# A minibinder and its target, one side chain at a time

The target is a gamma-butyrobetaine hydroxylase-like N-terminal domain-containing protein from Hyphomicrobiales.

Target sequence: MTPLQLKLKPERRTLAITWEGGDISLLPASELRRRSRAAQAVRASLDGRETDFDDVMVTGIEPIGSYAVRLVFSDGHDRGIYPWQYLREIADSLA

Starting design, 63 residues: MTRTYYSIRLEPDENGELRPRFTIARKEDTDEGIVLRFIDLEISDEEYEALYRALYPYFYVDN

This is the structural model for those sequences.
Amino acid sequence: MTPLQLKLKPERRTLAITWEGGDISLLPASELRRRSRAAQAVRASLDGRETDFDDVMVTGIEPIGSYAVRLVFSDGHDRGIYPWQYLREIADSLA
Amino acid sequence: MTRTYYSIRLEPDENGELRPRFTIARKEDTDEGIVLRFIDLEISDEEYEALYRALYPYFYVDN
């Protein structure tokens, strides 16, 4: 399930994932930010707004063992952890 | 800048038998973007034990 490659394009608004079969998924930073499980729990309790991430960028990528990636976003959100299967679910939901 | 990450794990195969795997992740962080590449290999039990011993000091990394 481990992807072959994650590429953050230079504008930092699209994460390209190359999967083992050669499929490529393009995930907007706005969707990744919206679907951060840590952010969803905190935002729902704090401000109630859920959908305005159109200007957000990914500013950091860190692998977590062999299971996941942590993404850092331009709005200061740095607690988004994305297991490979969850990235695949996001990619499938956008298709 | 380039940074390399190492991980080993046991993963069940289609028969439920745990098979050792070794993951190398390489991150290249440039002004033109960030690329994170993975190499994921099945290794022998002997190779797993050797890598476990070699990497054990680094599992508890001090920053």
């Amino acid at each position: 399930m481990t992807p072959l490659q994650l590429k953050l394009k230079p504008e930092r608004r699209t994460l390209a994932i190359t999967w083992e079969g050669g499929d490529i998924s393009l995930l907007p930073a706005s969707e990744l930010r919206r679907r951060s499980r840590a952010a969803q729990a905190v935002r729902a309790s704090l401000d109630g707004r859920e959908t305005d991430f159109d200007d957000v960028m990914v500013t950091g990528i860190e692998p977590i063992g062999s299971y996941a990636v942590r993404l850092v976003f331009s709005d200061g959100h740095d607690r988004g952890i994305y297991p490979w299967q969850y990235l695949r679910e996001i990619a499938d939901s956008l298709a | 800048m380039t940074r390399t990450y190492y991980s080993i794990r046991l993963e069940p195969d289609e028969n439920g038998e745990l098979r050792p795997r070794f993951t190398i992740a390489r991150k290249e962080d440039t002004d033109e973007g960030i690329v994170l590449r993975f190499i994921d290999l099945e290794i022998s039990d002997e190779e797993y034990e050797a890598l476990y011993r070699a990497l054990y000091p680094y599992f508890y990394v001090d920053n």

The binder's third strand pairs with a target strand: binder I34, L36 and F38 form backbone hydrogen bonds with target L8, L6 and L4, respectively. Their side chains meet a largely hydrophobic surface, while the intervening V35 and R37 lie against target Q5, with V35 also reaching K7. The first and second strands cover the target's I61 to S66 segment, using binder Y5, S7, R9, T23, A25 and K27.

All structures and binding effects described here are computed, not measured. Each trial modifies the parent sequence, meaning the best design up to that point.

## 1. I34→A

The replacement I34→A, in the third strand, is predicted to diminish binding. Alanine keeps the backbone hydrogen bond to target L8 but lacks isoleucine's side-chain contact with L8 and I61. Binder K27 and L36 now touch I61, apparently without making up for the lost hydrophobic packing. I34 stays.

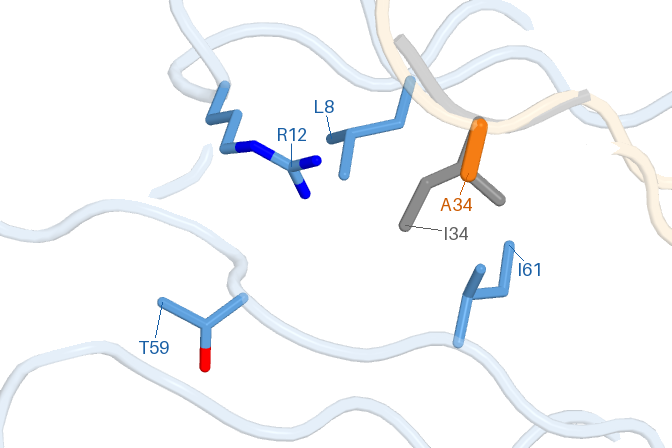
I34→A near target L8, R12 and I61, with the old side chain gray, the new one orange and target residues blue. Dashes in these pictures mark polar contacts in a single prediction; a bond that most other predictions lack is treated as absent in the text.

## 2. K27→L and L36→I

With K27→L in the second strand and L36→I in the third, predicted affinity rises. Position 27 gives up a salt bridge to target E62 and a hydrogen bond to the backbone of I61, which leucine only grazes. I36 remains paired with and packed against target L6, but contacts I61 in place of P63. Elsewhere, binder S7 gains a hydrogen bond to the target S66 backbone, and binder Y5 loses its bond to E62.

A β-branched residue suits a strand and may fit better here, although neither replacement can be credited alone. Both enter the parent sequence.

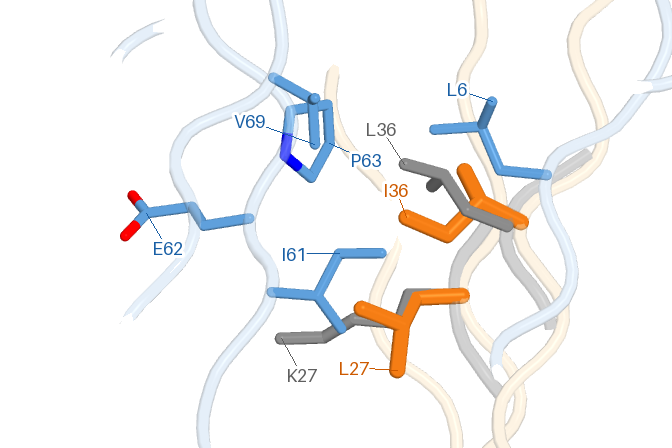
K27→L and L36→I beside target L6, I61, E62 and P63.

## 3. E32→D

The loop replacement E32→D is predicted to be neutral. Glutamate only brushes target K7 and P10, whereas aspartate forms a salt bridge with K7; binder F38 also picks up packing against target L4. Surface ion pairs compete with water, which may explain why the new one adds so little. The parent sequence keeps E32.

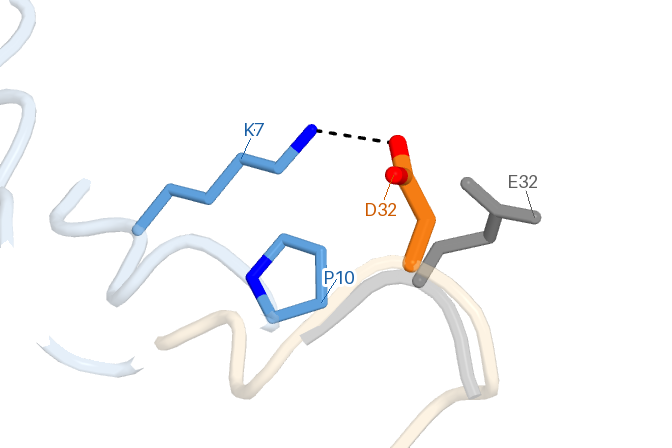
E32→D with target K7 and P10.

## 4. A25→L

A25→L, in the second strand, gives a poorer predicted binder. Either side chain rests on target P63, but with leucine present, binder S7 loses its contact with target G65 and its hydrogen bond to the S66 backbone. The extra bulk may lift the neighbouring strand off this loop, a cost that a new contact between binder F38 and target Q5 does not appear to repay. Alanine is retained.

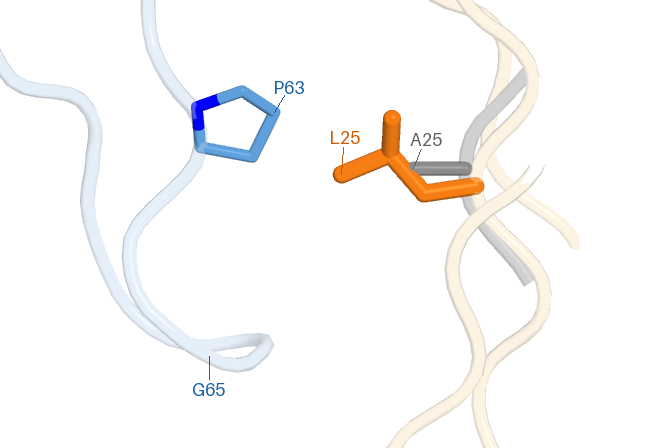
A25→L next to target P63 and G65.

## 5. I36→T

Predicted affinity falls sharply with I36→T. Isoleucine sits in the middle of the paired strand, against target L6 and I61, and with threonine the binder can no longer be placed reliably. Threonine is also β-branched but smaller and polar, so branching alone seems insufficient without a hydrophobic surface. I36 remains.

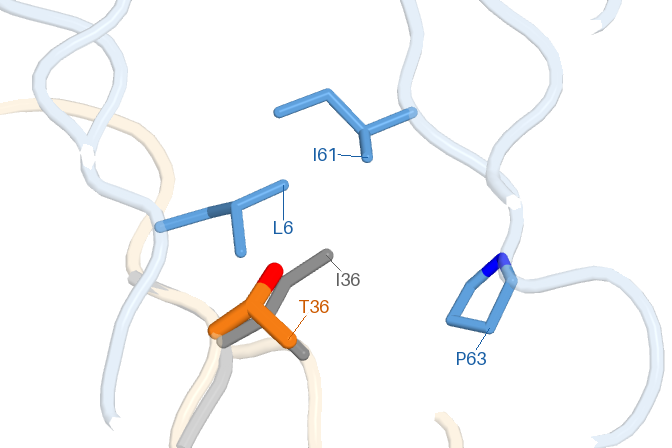
The site of I36→T, with target L6, I61 and P63.

## 6. I34→L and R37→H

Together, the third-strand replacements I34→L and R37→H are expected to reduce affinity greatly. L34 still pairs with target L8 and touches L8 and I61, and H37 preserves arginine's hydrogen bond and packing with target Q5. Binder E32 even gains a salt bridge to target K7, and binder I36 a contact with P63. These contacts do not explain the loss, nor can we separate the two replacements. Neither is kept.

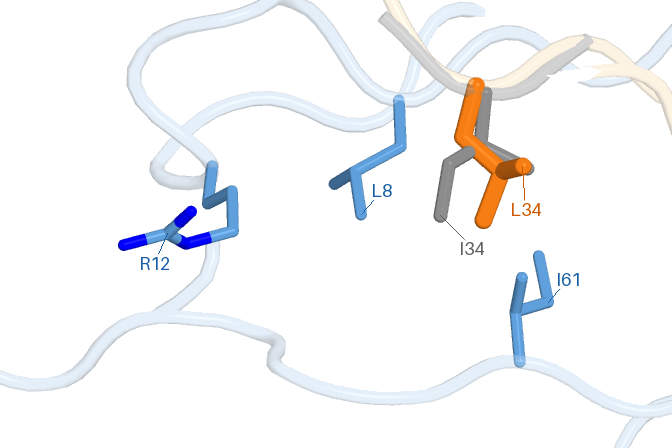
I34→L among target L8, R12 and I61.

## 7. G33→W and I34→Q

Combining G33→W with I34→Q is predicted to be strongly deleterious. In the parent sequence, the loop glycine skims target L8, K9 and P10, while I34 covers L8 and I61. The variant has no dependable bound arrangement. A polar amide on a hydrophobic patch and a large ring in place of glycine are both plausible causes. The pair is set aside.

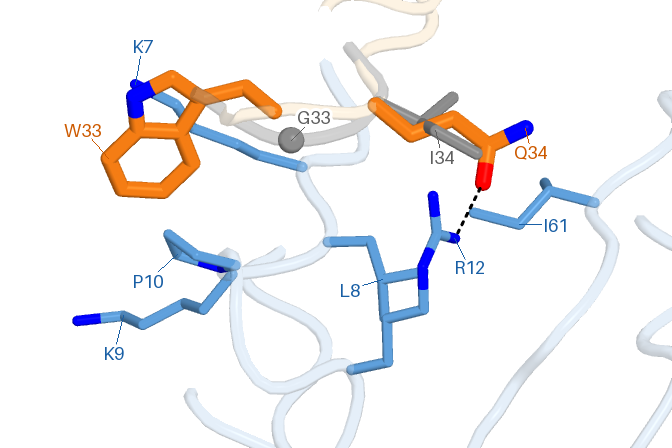
The sites of G33→W and I34→Q near target L8, K9, P10 and I61.

## 8. S7→M

In the first strand, S7→M is expected to reduce affinity. Serine touches target G65 and hydrogen-bonds to the S66 backbone. Methionine lies against both residues but has no hydroxyl to make that bond. Although the salt bridge from binder E32 to target K7 appears again, a small polar side chain seems the better match for this loop, and S7 stays.

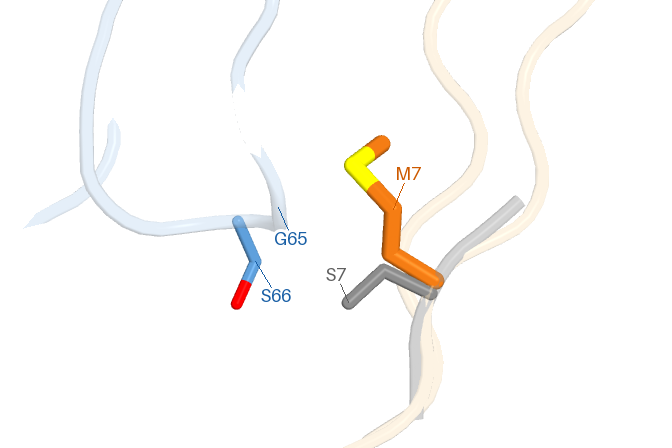
S7→M against target G65 and S66.

## 9. S7→L

S7→L makes a much poorer predicted binder. Where serine fits closely against target G65 and S66, leucine yields no trustworthy model of the complex. Its branched side chain is less adaptable than methionine's and may be harder to accommodate so near the target backbone. The parent sequence is unchanged.

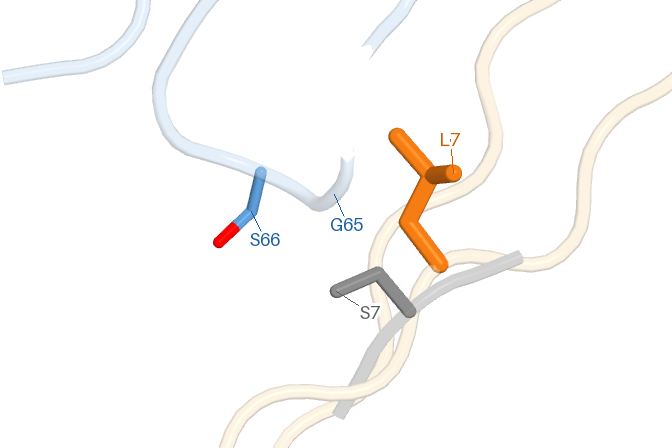
The site of S7→L, with target G65 and S66.

## 10. Y5→V and I34→Y

When Y5→V in the first strand accompanies I34→Y, predicted affinity falls steeply. Y5 lies on target E62 and P63, but the shorter valine makes no lasting contact. Y34 keeps the backbone pairing and touches target I61, yet no longer packs against L8.

New contacts form, from binder R3, L27 and E32 to target E62, P63 and K7, respectively. Lost packing at either replaced position could outweigh them, and neither replacement is carried forward.

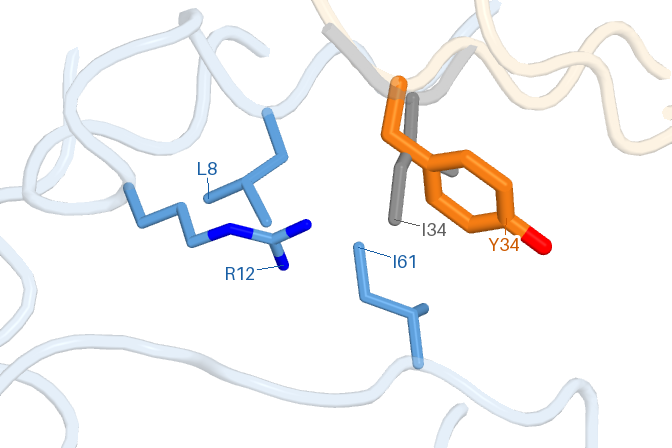
I34→Y beside target L8, R12 and I61.

## 11. I34→W

I34→W is predicted to diminish binding severely. Tryptophan retains isoleucine's interactions with target L8 and I61 and extends to R12, T59 and G60. Binder E32 and I36 also gain contacts with target K7 and P63. No lost contact accounts for the result; perhaps the large ring fits this site awkwardly. Touching more of a target need not mean fitting it better, and isoleucine stays.

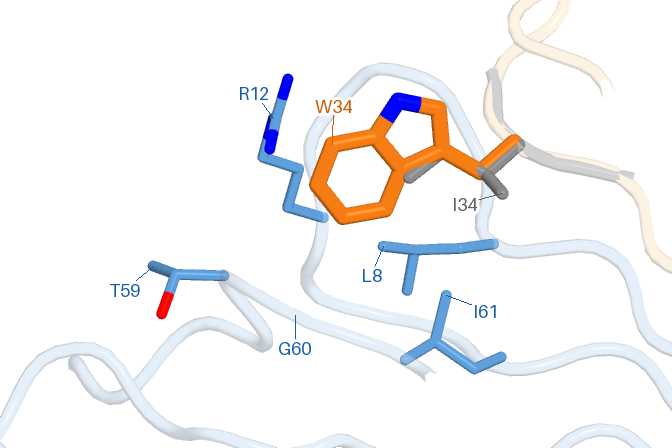
I34→W with target L8, R12, T59, G60 and I61.

## 12. G33→W

On its own, G33→W is predicted to be deleterious. Tryptophan spreads over target K7 through P10, where glycine makes only faint contact. Binder T30 and I34 now engage target R12, and binder I36 reaches P63. The cost may lie in the loop's shape, since glycine allows backbone angles that other residues resist. G33 is kept. The loss is milder than in trial 7, suggesting that I34→Q adds a penalty there.

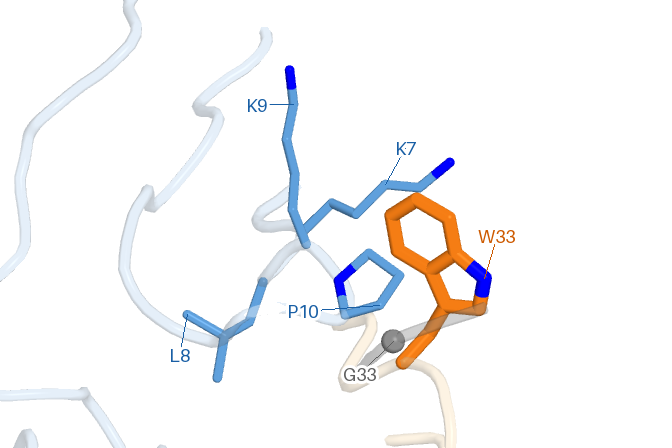
G33→W along target K7, L8, K9 and P10.

## 13. F22→L

F22→L, in the second strand, is predicted to boost binding. Neither residue touches the target consistently, so the interface contacts offer no explanation. A smaller hydrophobic side chain might adjust the binder's own packing and hence the sheet it presents. L22 joins the parent sequence.

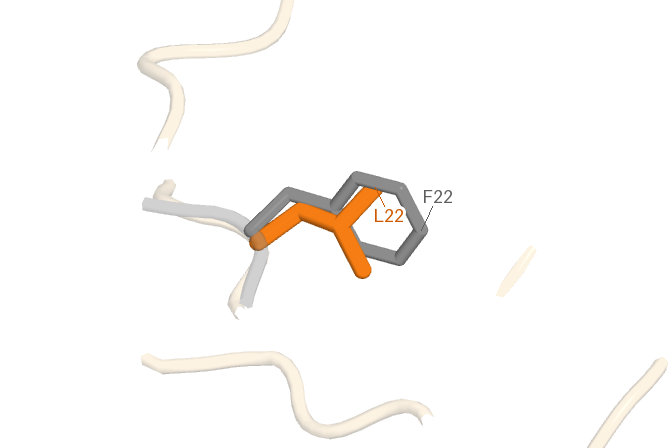
F22→L, with no target residue close enough to be drawn.

## 14. Y56→G

The loop replacement Y56→G is expected to enhance affinity. Position 56 has no persistent target contact before or after. However, binder Y58, in the fourth strand, now hydrogen-bonds to the backbone of target P63 and rests against G65. Glycine may free the loop enough for this nearby tyrosine to reach the interface. G56 is carried forward.

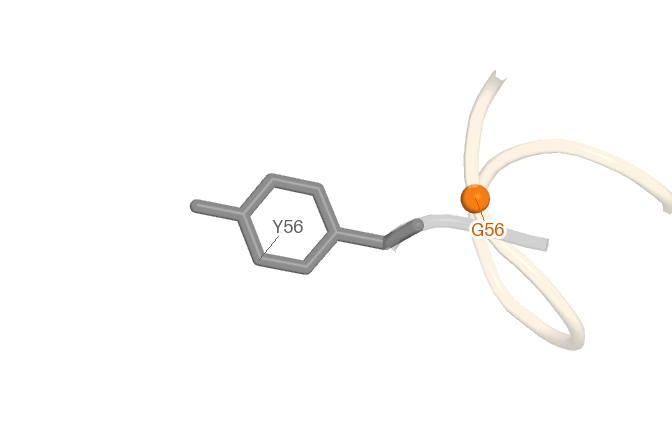
Y56→G, with no target residue near enough to show.

## 15. R9→N

With R9→N in the first strand, predicted affinity falls. Arginine's packing against target S66 gives way to a hydrogen bond from asparagine, while binder F38 trades contact with target P63 for L4. The long side chain may cover the loop more usefully than a short amide can. R9 remains.

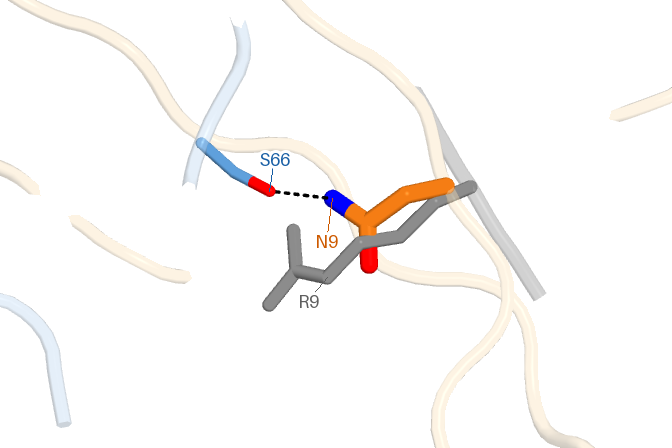
R9→N next to target S66.

## 16. E32→K

The charge reversal E32→K leaves predicted affinity about the same. Like glutamate, lysine makes only glancing contact with target K7 and P10. Together with the aspartate result, this suggests that charge matters little at this loop position. The parent sequence retains glutamate.

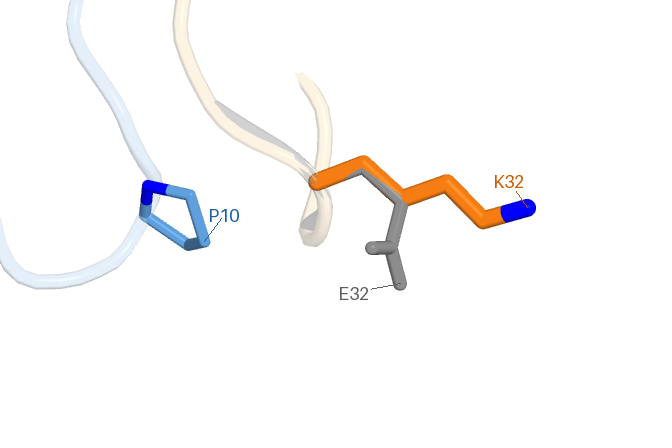
E32→K near target P10.

## 17. G33→Y

G33→Y produces a poorer predicted binder. Despite its size, tyrosine merely grazes target L8 and R12. Binder T30 and I34 engage R12, as they do with tryptophan at position 33, and binder F38 loses target P63. Both aromatic replacements may push the loop into a less favorable shape, and glycine stays.

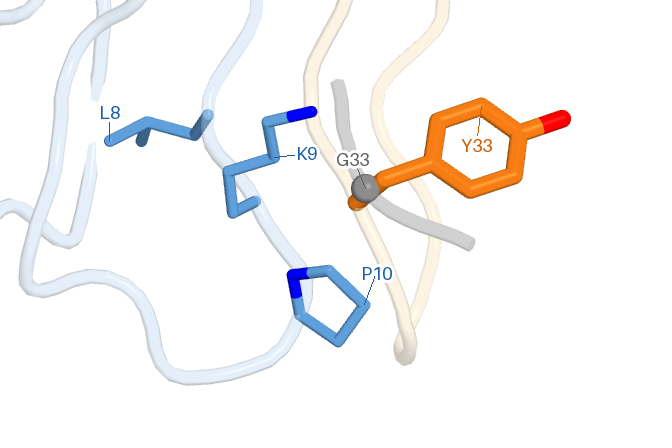
G33→Y beside target L8, K9 and P10.

## 18. I34→Y

Tried alone, I34→Y is predicted to be highly deleterious. Tyrosine again preserves the backbone bond and the contact with target I61 while losing the packing against L8. Binder Y5 and S7 gain hydrogen bonds to target G65 and S66, but binder T23 parts from S66, and A25 and F38 from P63. The ring appears to shift the way the whole sheet sits. I34 is retained.

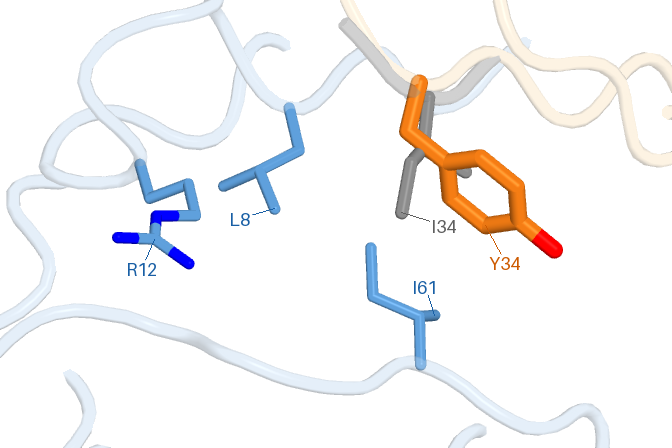
I34→Y with target L8, R12 and I61.

## 19. Y5→K

Y5→K is expected to reduce affinity substantially. Lysine touches target P63, as tyrosine does, and adds a hydrogen bond to its backbone and a salt bridge to E62. Binder R3 also pairs with E62, and binder L27 and I36 reach P63. Meanwhile, binder F38 loses its packing with that proline, and Y58 its hydrogen bond. An aromatic ring against proline may support this arrangement better than added charge pairs do. Y5 stays.

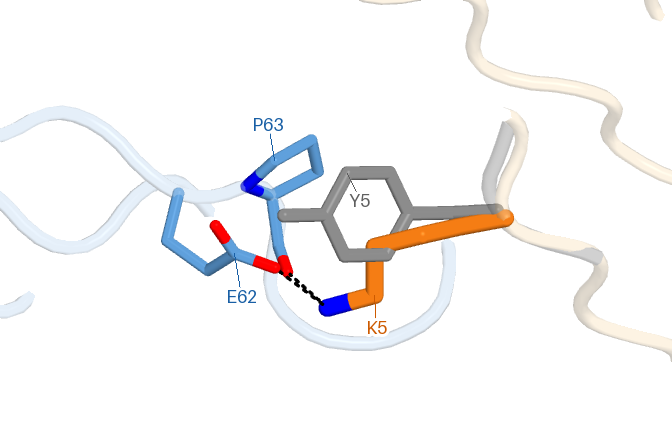
Y5→K against target E62 and P63.

## The final design and what the target favors

The best design is that of trial 14. It carries F22→L, K27→L, L36→I and Y56→G, and is a far better predicted binder than the start, with a confidently modelled interface.

Final sequence: MTRTYYSIRLEPDENGELRPRLTIARLEDTDEGIVIRFIDLEISDEEYEALYRALGPYFYVDN

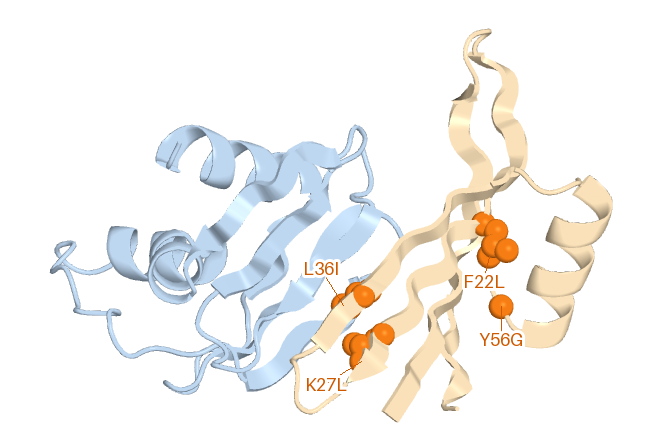
The whole final complex, with the target pale blue, the binder pale orange and side chains that differ from the start as orange spheres.

The predictions favor a binder strand that pairs with target L4, L6 and L8 and presents hydrophobic side chains at positions 34, 36 and 38. Isoleucine is preferred at 34, against target L8 and I61. It also suits 36, although its advantage over leucine is seen only alongside K27→L. F38, never varied, covers a patch that includes target P3 and W84.

Around target P63 to S66, the predictions favor aromatic Y5, small S7 and A25, and long R9 on the binder, with Y58 joining in. They also favor glycine at loop positions 33 and 56 and leucine at 22, the last two presumably acting indirectly.

They disfavor alanine or aromatic rings at 34, threonine at 36, added bulk at 7, 25 or 33, lysine at 5 and asparagine at 9. Extra salt bridges bring no evident predicted benefit; a close fit in size and shape appears to matter more.